The target was the chemotaxis protein CheW from a Leptospiraceae bacterium.

Target sequence: MRKICTFKVNETSFGIDVLKVLGVLFQTDVVRVPHANKSIQGVILHRGQILTVVDLRKKFEMPDRAPDQKPLHTIVKTKRGLVSFLVDEVGEIQDIQQNTRMEISKQVMGIDSFFVSHSYKINGVLLSIIDAEKIIDMKSELSM

Starting nanobody: EVQLVESGGGLVQAGGSLRLSCVASGITDDGVIMAWYRQPPGNERDWVATILLTNTSYADSVKGRFTVSRDNAKNTLYLQMNSLEPEDTATYYCWDRFDDIWGQGTLVTVSS

This is the structural model for those sequences.
Amino acid sequence: MRKICTFKVNETSFGIDVLKVLGVLFQTDVVRVPHANKSIQGVILHRGQILTVVDLRKKFEMPDRAPDQKPLHTIVKTKRGLVSFLVDEVGEIQDIQQNTRMEISKQVMGIDSFFVSHSYKINGVLLSIIDAEKIIDMKSELSM
Amino acid sequence: EVQLVESGGGLVQAGGSLRLSCVASGITDDGVIMAWYRQPPGNERDWVATILLTNTSYADSVKGRFTVSRDNAKNTLYLQMNSLEPEDTATYYCWDRFDDIWGQGTLVTVSS
Repeated sequence: MRKICTFKVNETSFGIDVLKVLGVLFQTDVVRVPHANKSIQGVILHRGQILTVVDLRKKFEMPDRAPDQKPLHTIVKTKRGLVSFLVDEVGEIQDIQQNTRMEISKQVMGIDSFFVSHSYKINGVLLSIIDAEKIIDMKSELSM
Repeated sequence: EVQLVESGGGLVQAGGSLRLSCVASGITDDGVIMAWYRQPPGNERDWVATILLTNTSYADSVKGRFTVSRDNAKNTLYLQMNSLEPEDTATYYCWDRFDDIWGQGTLVTVSS
């Protein structure tokens, strides 16, 4: 039994192992840092630590959020340190049972399956568990 | 640095209620995950409840009896414990996941 922190990016539901989530921040000022990678929005300072901000809409090649829409910062622990994933909504913490696991094609998922470790169908809703380490892997960003 | 201080423990009869408090100092940030754990005498520390913003989750053994809540203006985490059982006897700790900081704990004893 795994506990999953759920969230939405452009109406699509995703999850992360709650053990990797440290918190969620509202409306934190991002300090822009010039970077070739469009998904990197800059950095935030939180409790004395500098966290890189990755916009999951851009990472997943989704439309930009509306100008008046305020994203949330999901703070995630990775092997390379703490990062912030910008998401549109944070949902409930859910218990996931292995028997709801399924394999889902890229066409149904709507994003590159490289970023997804597992998928589940729960009450008719697809929940894709993202692989935080692959999200921050710069090799995928340099593919041409 | 975050410091956490629990209070509200004590002796209570089975079926009774207690409310524990955990006051956080040195931080005003309300977005981090906090949790309650408990350590029964002679046993390991067990997870009780977690709060992230308004989302809560509970160990099966306490669902429906315990409620975790947060007052961000007071930087205080609460654990309302109802229908207490002798098996709830433990030292209760609050935990800040971001800094991995624990309080010193507050003892709850439930007599039969």

All structures and binding outcomes described here came from a model, and none was measured.

## Variant 1: Asp96 to Asn

Asp96, in the binder's CDR3, formed a salt bridge with target Arg47. Mutating it to Asn weakened predicted binding, so the starting design remained the parent. The model could not place the variant reliably. Asn has nearly the shape of Asp, which pointed to the lost charge as the likely cost in this parent.

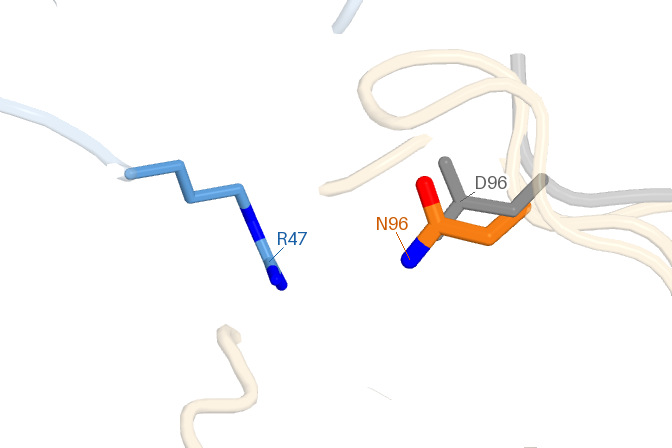
Asp96 to Asn beside target Arg47, with the old side chain in gray, the new one in orange and target residues in blue. Each close-up shows one of several predicted models, with close polar atoms joined by dashes; the description keeps to bonds found in a majority of the models.

## Variant 2: Asp99 to Glu

Binder Asp99, another CDR3 residue salt-bridged to target Arg47, was lengthened to Glu. This was expected to reduce affinity and was dropped. No dependable complex emerged, but since the charge was preserved, the carboxylate's exact reach probably mattered.

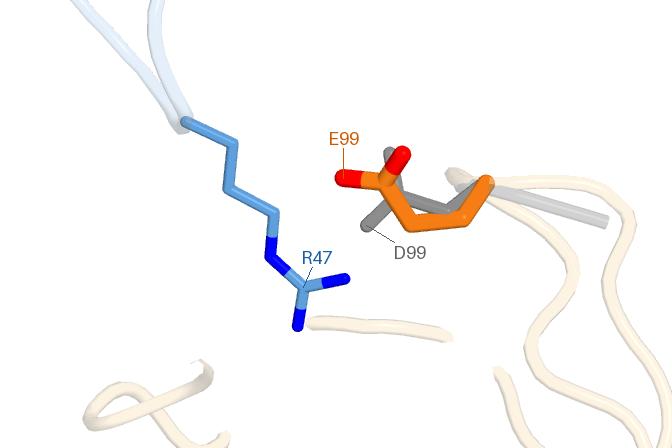
Asp99 to Glu beside target Arg47.

## Variant 3: Asp29 to Asn, Ile33 to Leu

In CDR1, Asp29 lay against target His46 and paired with Arg47. Binder Ile33 touched target Val21 and Leu22 and shared a backbone hydrogen bond with the latter. With Asn and Leu in their places, the design was more likely to bind, by the model, and became the parent.

Asn29 made no lasting contact, while Leu33 kept the packing and hydrogen bond with target Leu22. Elsewhere, binder Leu52 reached target Val21, binder Ser57 reached target Ile93, and binder Leu53 left target Phe26. The nanobody may have settled into a better overall fit, though neither mutation could be credited alone.

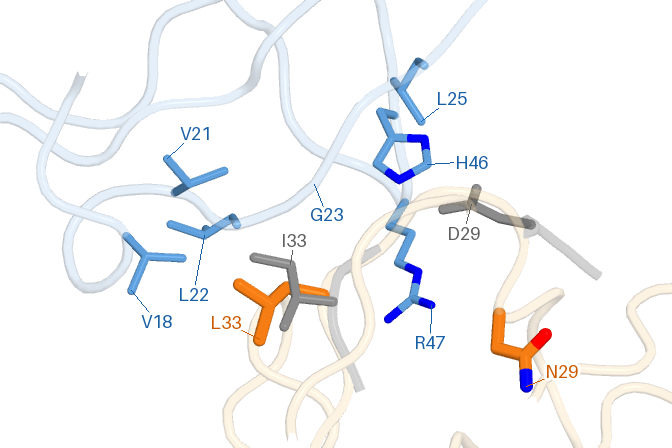
Asp29 to Asn and Ile33 to Leu, with target Val21, Leu22, His46 and Arg47.

## Variant 4: Leu33 to Thr, Phe98 to Glu

Binder Leu33, which held target Leu22, became Thr. CDR3's Phe98, nestled among target Leu22, His46, Arg47 and Leu82, became Glu. Predicted binding was far weaker, and the pair was discarded. There was no trustworthy structure to inspect, but putting polar groups against the target's leucines plausibly spoiled a hydrophobic patch.

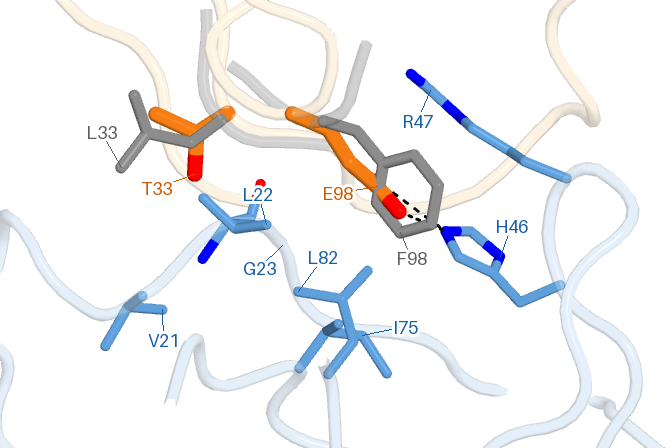
Leu33 to Thr and Phe98 to Glu, with target Leu22, His46, Arg47 and Leu82.

## Variant 5: Asp30 to Asn, Arg97 to Tyr

Asp30 in CDR1 only grazed target Leu25, whereas Arg97 in CDR3 hydrogen-bonded to the backbone of target Leu19 and Val21 and leaned on Leu22. Changing them to Asn and Tyr was expected to reduce affinity sharply, so the parent stayed. The binding mode became uncertain. Losing Arg's flexible hydrogen-bond donors was a reasonable suspect, although the mutations were not separated.

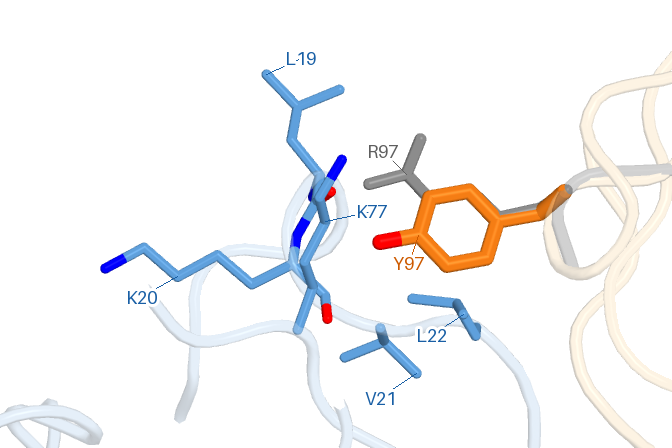
Arg97 to Tyr, laid onto the parent's pose, near target Leu19, Val21 and Leu22.

## Variant 6: Leu52 to Phe

Leu52 in CDR2, which rested on target Val21, Gly23 and Val24, was enlarged to Phe. The model rated this variant less likely to bind, and Leu was retained.

Phe kept those neighbors and added target Cys5, Val18 and Ile93. Other contacts appeared too, but binder Trp47 left target Lys3, binder Ser57 left target Ile93, and binder Lys63 lost its salt bridge to target Asp95. Accommodating the ring seemed to shift the nanobody at a cost that the extra packing did not repay.

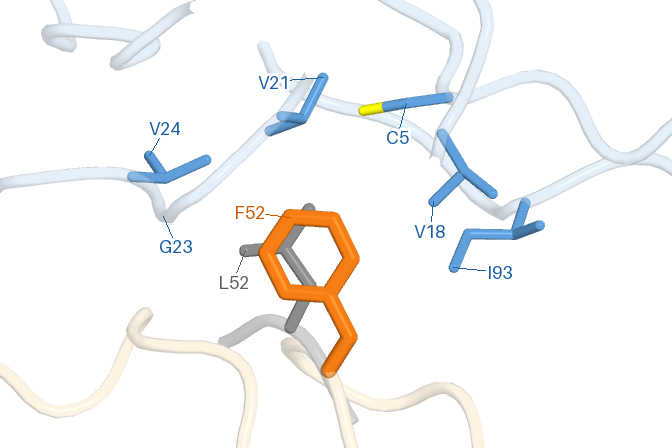
Leu52 to Phe among target Cys5, Val18, Val21, Gly23, Val24 and Ile93.

## Variant 7: Gly31 to Leu, Asn55 to His

Gly31 in CDR1 made a backbone hydrogen bond with target Val24, and Asn55 in CDR2 bonded to the backbone of target Gly91. With Leu and His there, predicted binding was much weaker, and neither was kept. The model found no convincing arrangement. Leu may have disturbed the backbone pairing, His may have been too bulky, or both.

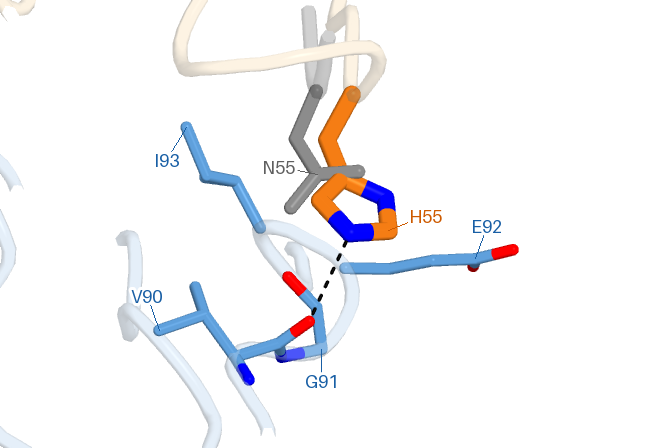
Asn55 to His near target Val90, Gly91, Glu92 and Ile93.

## Variant 8: Arg97 to Gln, Phe98 to Ser

These CDR3 neighbors both touched target Leu22, with the Arg also bonding to the target backbone and the Phe reaching target His46, Arg47 and Leu82. Replacing them with Gln and Ser made binding far less likely, by the model, and the parent stood. No reliable contacts could be read, but the smaller side chains presumably left much of this surface uncovered.

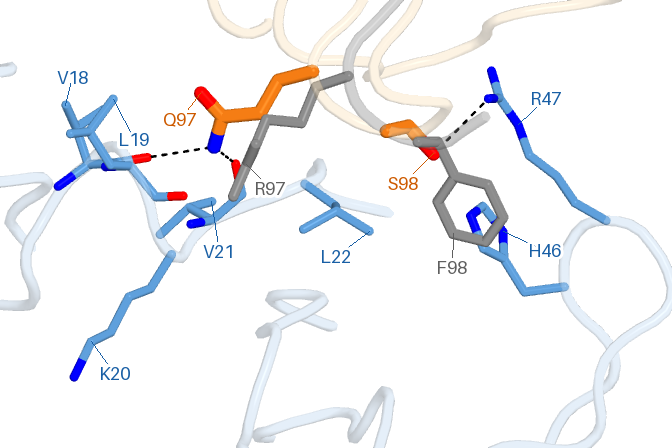
Arg97 to Gln and Phe98 to Ser, with target Leu19, Val21, Leu22, His46 and Arg47.

## Variant 9: Leu33 to Phe

Binder Leu33, packed against and backbone-bonded to target Leu22, became Phe. Predicted binding was essentially unchanged, so Leu stayed. The ring touched target Val18, Val21 and Leu22, while binder Val32, Leu52 and Ser57 lost contact with target Arg47, Val21 and Ile93, respectively. The gains and losses apparently cancelled.

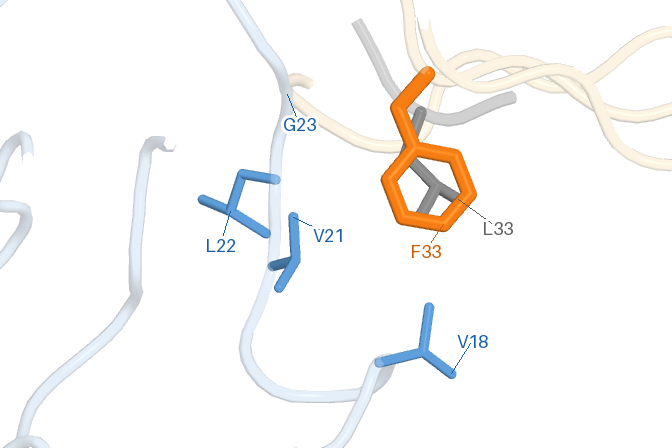
Leu33 to Phe beside target Val18, Val21, Leu22 and Gly23.

## Variant 10: Leu52 to Gly, Phe98 to Tyr

Binder Leu52, covering target Val21 through Gly23 and Val24's side of the site, became Gly. Binder Phe98, among target Leu22, His46, Arg47 and Leu82, became Tyr. Together they were expected to reduce affinity greatly and were dropped. The complex could not be modelled with confidence. Gly removes packing and loosens a backbone, while Tyr brings a hydroxyl that needs a partner, so either could have been responsible.

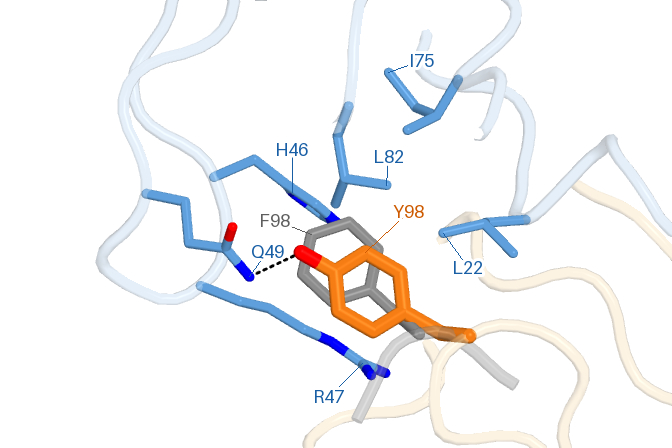
Phe98 to Tyr among target Leu22, His46, Arg47, Gln49, Ile75 and Leu82.

## Variant 11: Asp99 to Lys

This mutation reversed the charge of binder Asp99, a salt-bridge partner of target Arg47. Predicted binding was far weaker, and Asp was kept. Although no clear pose emerged, repulsion from the arginine was a likely cause. Taken with the Glu variant, this suggested that both charge and length mattered here.

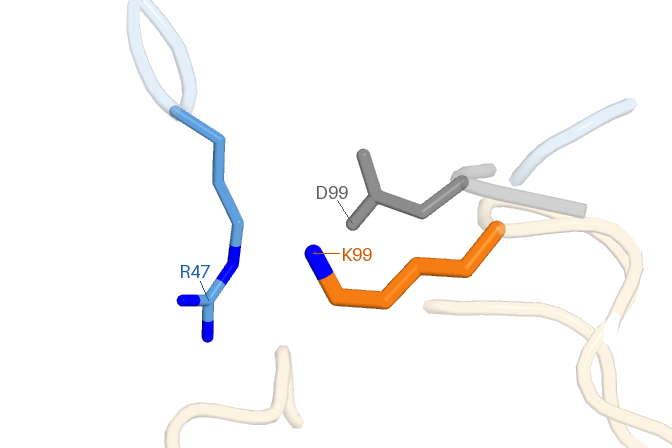
Asp99 to Lys beside target Arg47.

## Variant 12: Arg97 to Asn

Binder Arg97, which bonded to the backbone of target Leu19 and Val21 and touched Leu22, was shortened to Asn. By the model, the variant was less likely to bind, and it was set aside. Asn kept the Val21 bond and Leu22 contact but missed Leu19, so reach probably mattered. Binder Leu52 also left target Val21, and binder Lys63 lost its pairing with target Asp95.

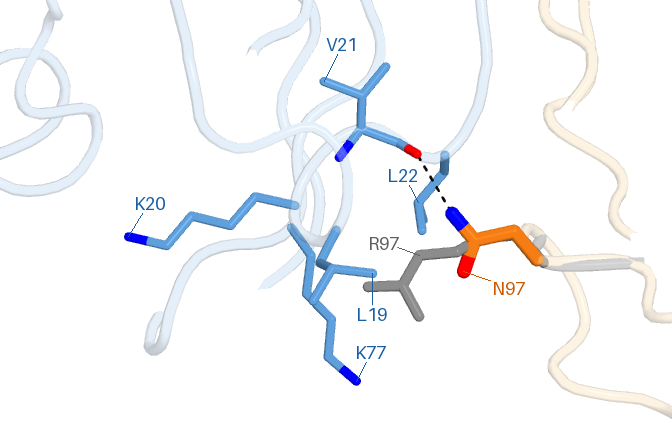
Arg97 to Asn near target Leu19, Val21 and Leu22.

## Variant 13: Asn55 to Ala

Asn55 in CDR2, hydrogen-bonded to the backbone of target Gly91, was trimmed to Ala. The mutation was expected to enhance affinity, and this variant became the parent.

Ala gave up the bond and sat against target Glu92 and Ile93, while binder Phe98 picked up target Gln49. An interface hydrogen bond has to repay the cost of stripping water from its partners, and a small nonpolar group may have been the better bargain on this strand.

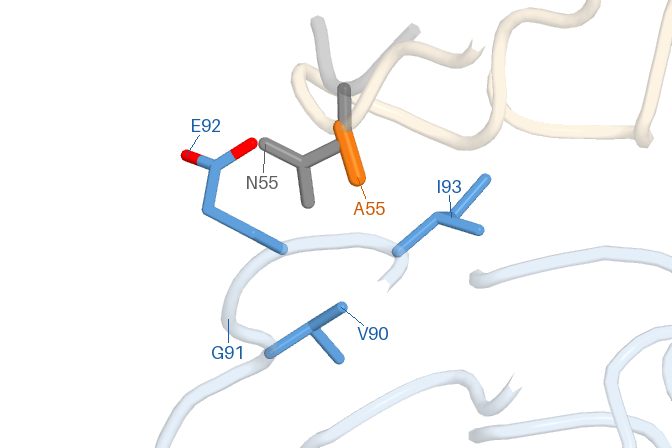
Asn55 to Ala near target Val90, Gly91, Glu92 and Ile93.

## Variant 14: Leu52 to Tyr

Binder Leu52, now touching target Cys5, Val21, Gly23 and Val24, became Tyr. Predicted binding was much weaker, so Leu remained.

Tyr kept target Cys5 and Val24 but traded Val21 and Gly23 for Val90 and Ile93, and binder Phe98 lost target Gln49. As with Phe, the ring was probably too large, and a hydroxyl in such nonpolar surroundings may have added to the penalty.

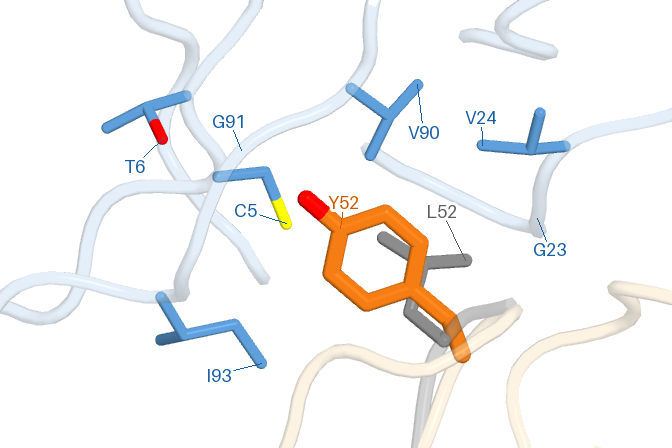
Leu52 to Tyr among target Cys5, Gly23, Val24, Val90 and Ile93.

## Variant 15: Val32 to Tyr

Val32 in CDR1, which lay against target Arg47, was replaced by Tyr. The model made this variant more likely to bind, and it took over as parent.

Tyr32 hydrogen-bonded to target His46 and Arg47, which a Val side chain cannot do. Those bonds apparently outweighed the losses, as binder Leu52 left target Cys5 and Val21 and binder Asp96 gave up its salt bridge with target Arg47.

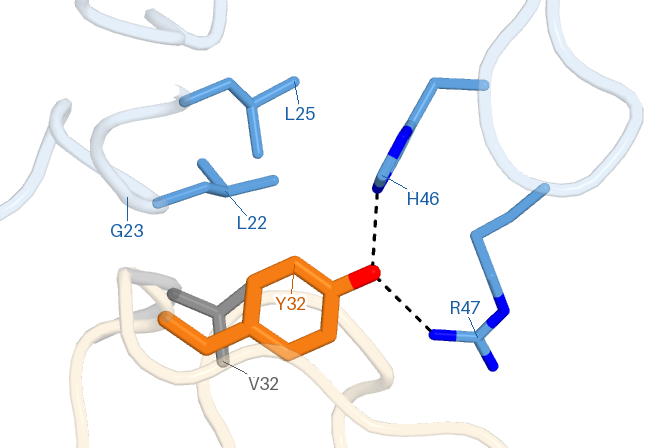
Val32 to Tyr near target Leu22, His46 and Arg47.

## Variant 16: Ser57 to Ala

Ser57 in CDR2, in contact with target Ile93, became Ala. Expected affinity stayed about the same, and the parent was kept. Ala made the same contact, suggesting that the hydroxyl contributed little. Binder Phe98 slipped off target Leu82 without an evident net cost.

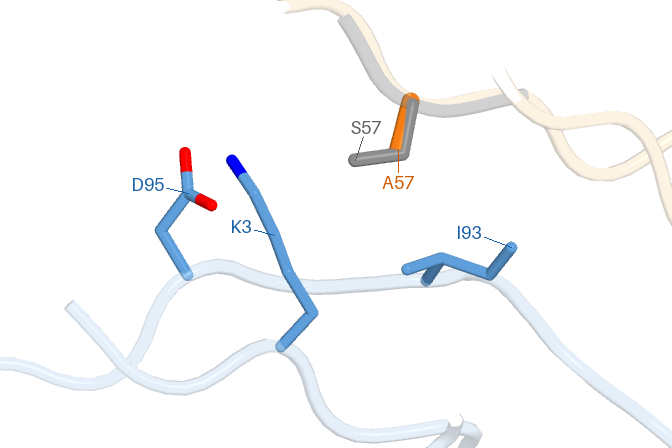
Ser57 to Ala near target Lys3, Ile93 and Asp95.

## Variant 17: Leu52 to Arg, Tyr58 to Gly

In CDR2, Leu52 rested on target Gly23 and Val24, and binder Tyr58 just brushed target Lys3. Mutating them to Arg and Gly was expected to reduce affinity severely, and both were rejected. The model settled on no credible pose. A charge on a hydrophobic patch could explain this, as could a loop destabilized by Gly.

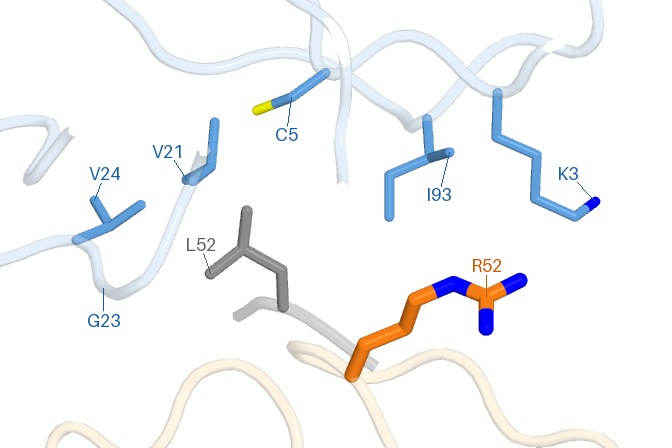
Leu52 to Arg among target Cys5, Val21, Gly23, Val24 and Ile93.

## The resulting design

The best design was variant 15, carrying Asp29 to Asn, Val32 to Tyr, Ile33 to Leu and Asn55 to Ala. Its predicted binding was far stronger than the starting nanobody's, and its interface was modelled with confidence.

Final sequence: EVQLVESGGGLVQAGGSLRLSCVASGITNDGYLMAWYRQPPGNERDWVATILLTATSYADSVKGRFTVSRDNAKNTLYLQMNSLEPEDTATYYCWDRFDDIWGQGTLVTVSS

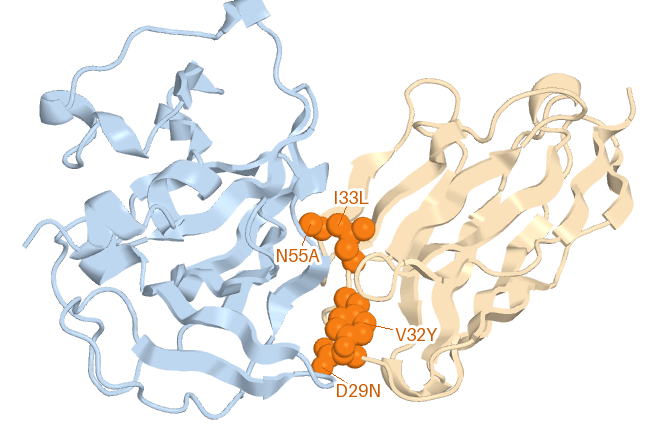
The whole final complex, with the target in pale blue, the binder in pale orange and the side chains that differ from the start as orange spheres.

## What this target wanted

The predictions favored a binder whose Gly31 and Leu33 paired, backbone to backbone, with the target strand at Val24 and Leu22. Position 33 accepted either Leu or Phe. Around target His46 and Arg47, they favored a hydrogen-bonding Tyr at binder position 32 and a short acid at 99. Binder Asp96 was preferred to Asn, although its salt bridge was absent from the final complex.

In CDR3, a long Arg97 reached the target backbone and Phe98 covered target Leu22 and Leu82, though that Phe was only ever changed alongside another residue. In CDR2, the model preferred a medium aliphatic Leu52 over target Gly23 and Val24, a small nonpolar Ala55 against target Glu92 and Ile93, and either Ser or Ala at binder position 57.

The predictions argued against aromatic rings at binder position 52, a longer or positive side chain at 99, and a shorter one at 97. Fit appeared to count for more than added contact, since larger side chains could touch more of CheW without improving predicted binding.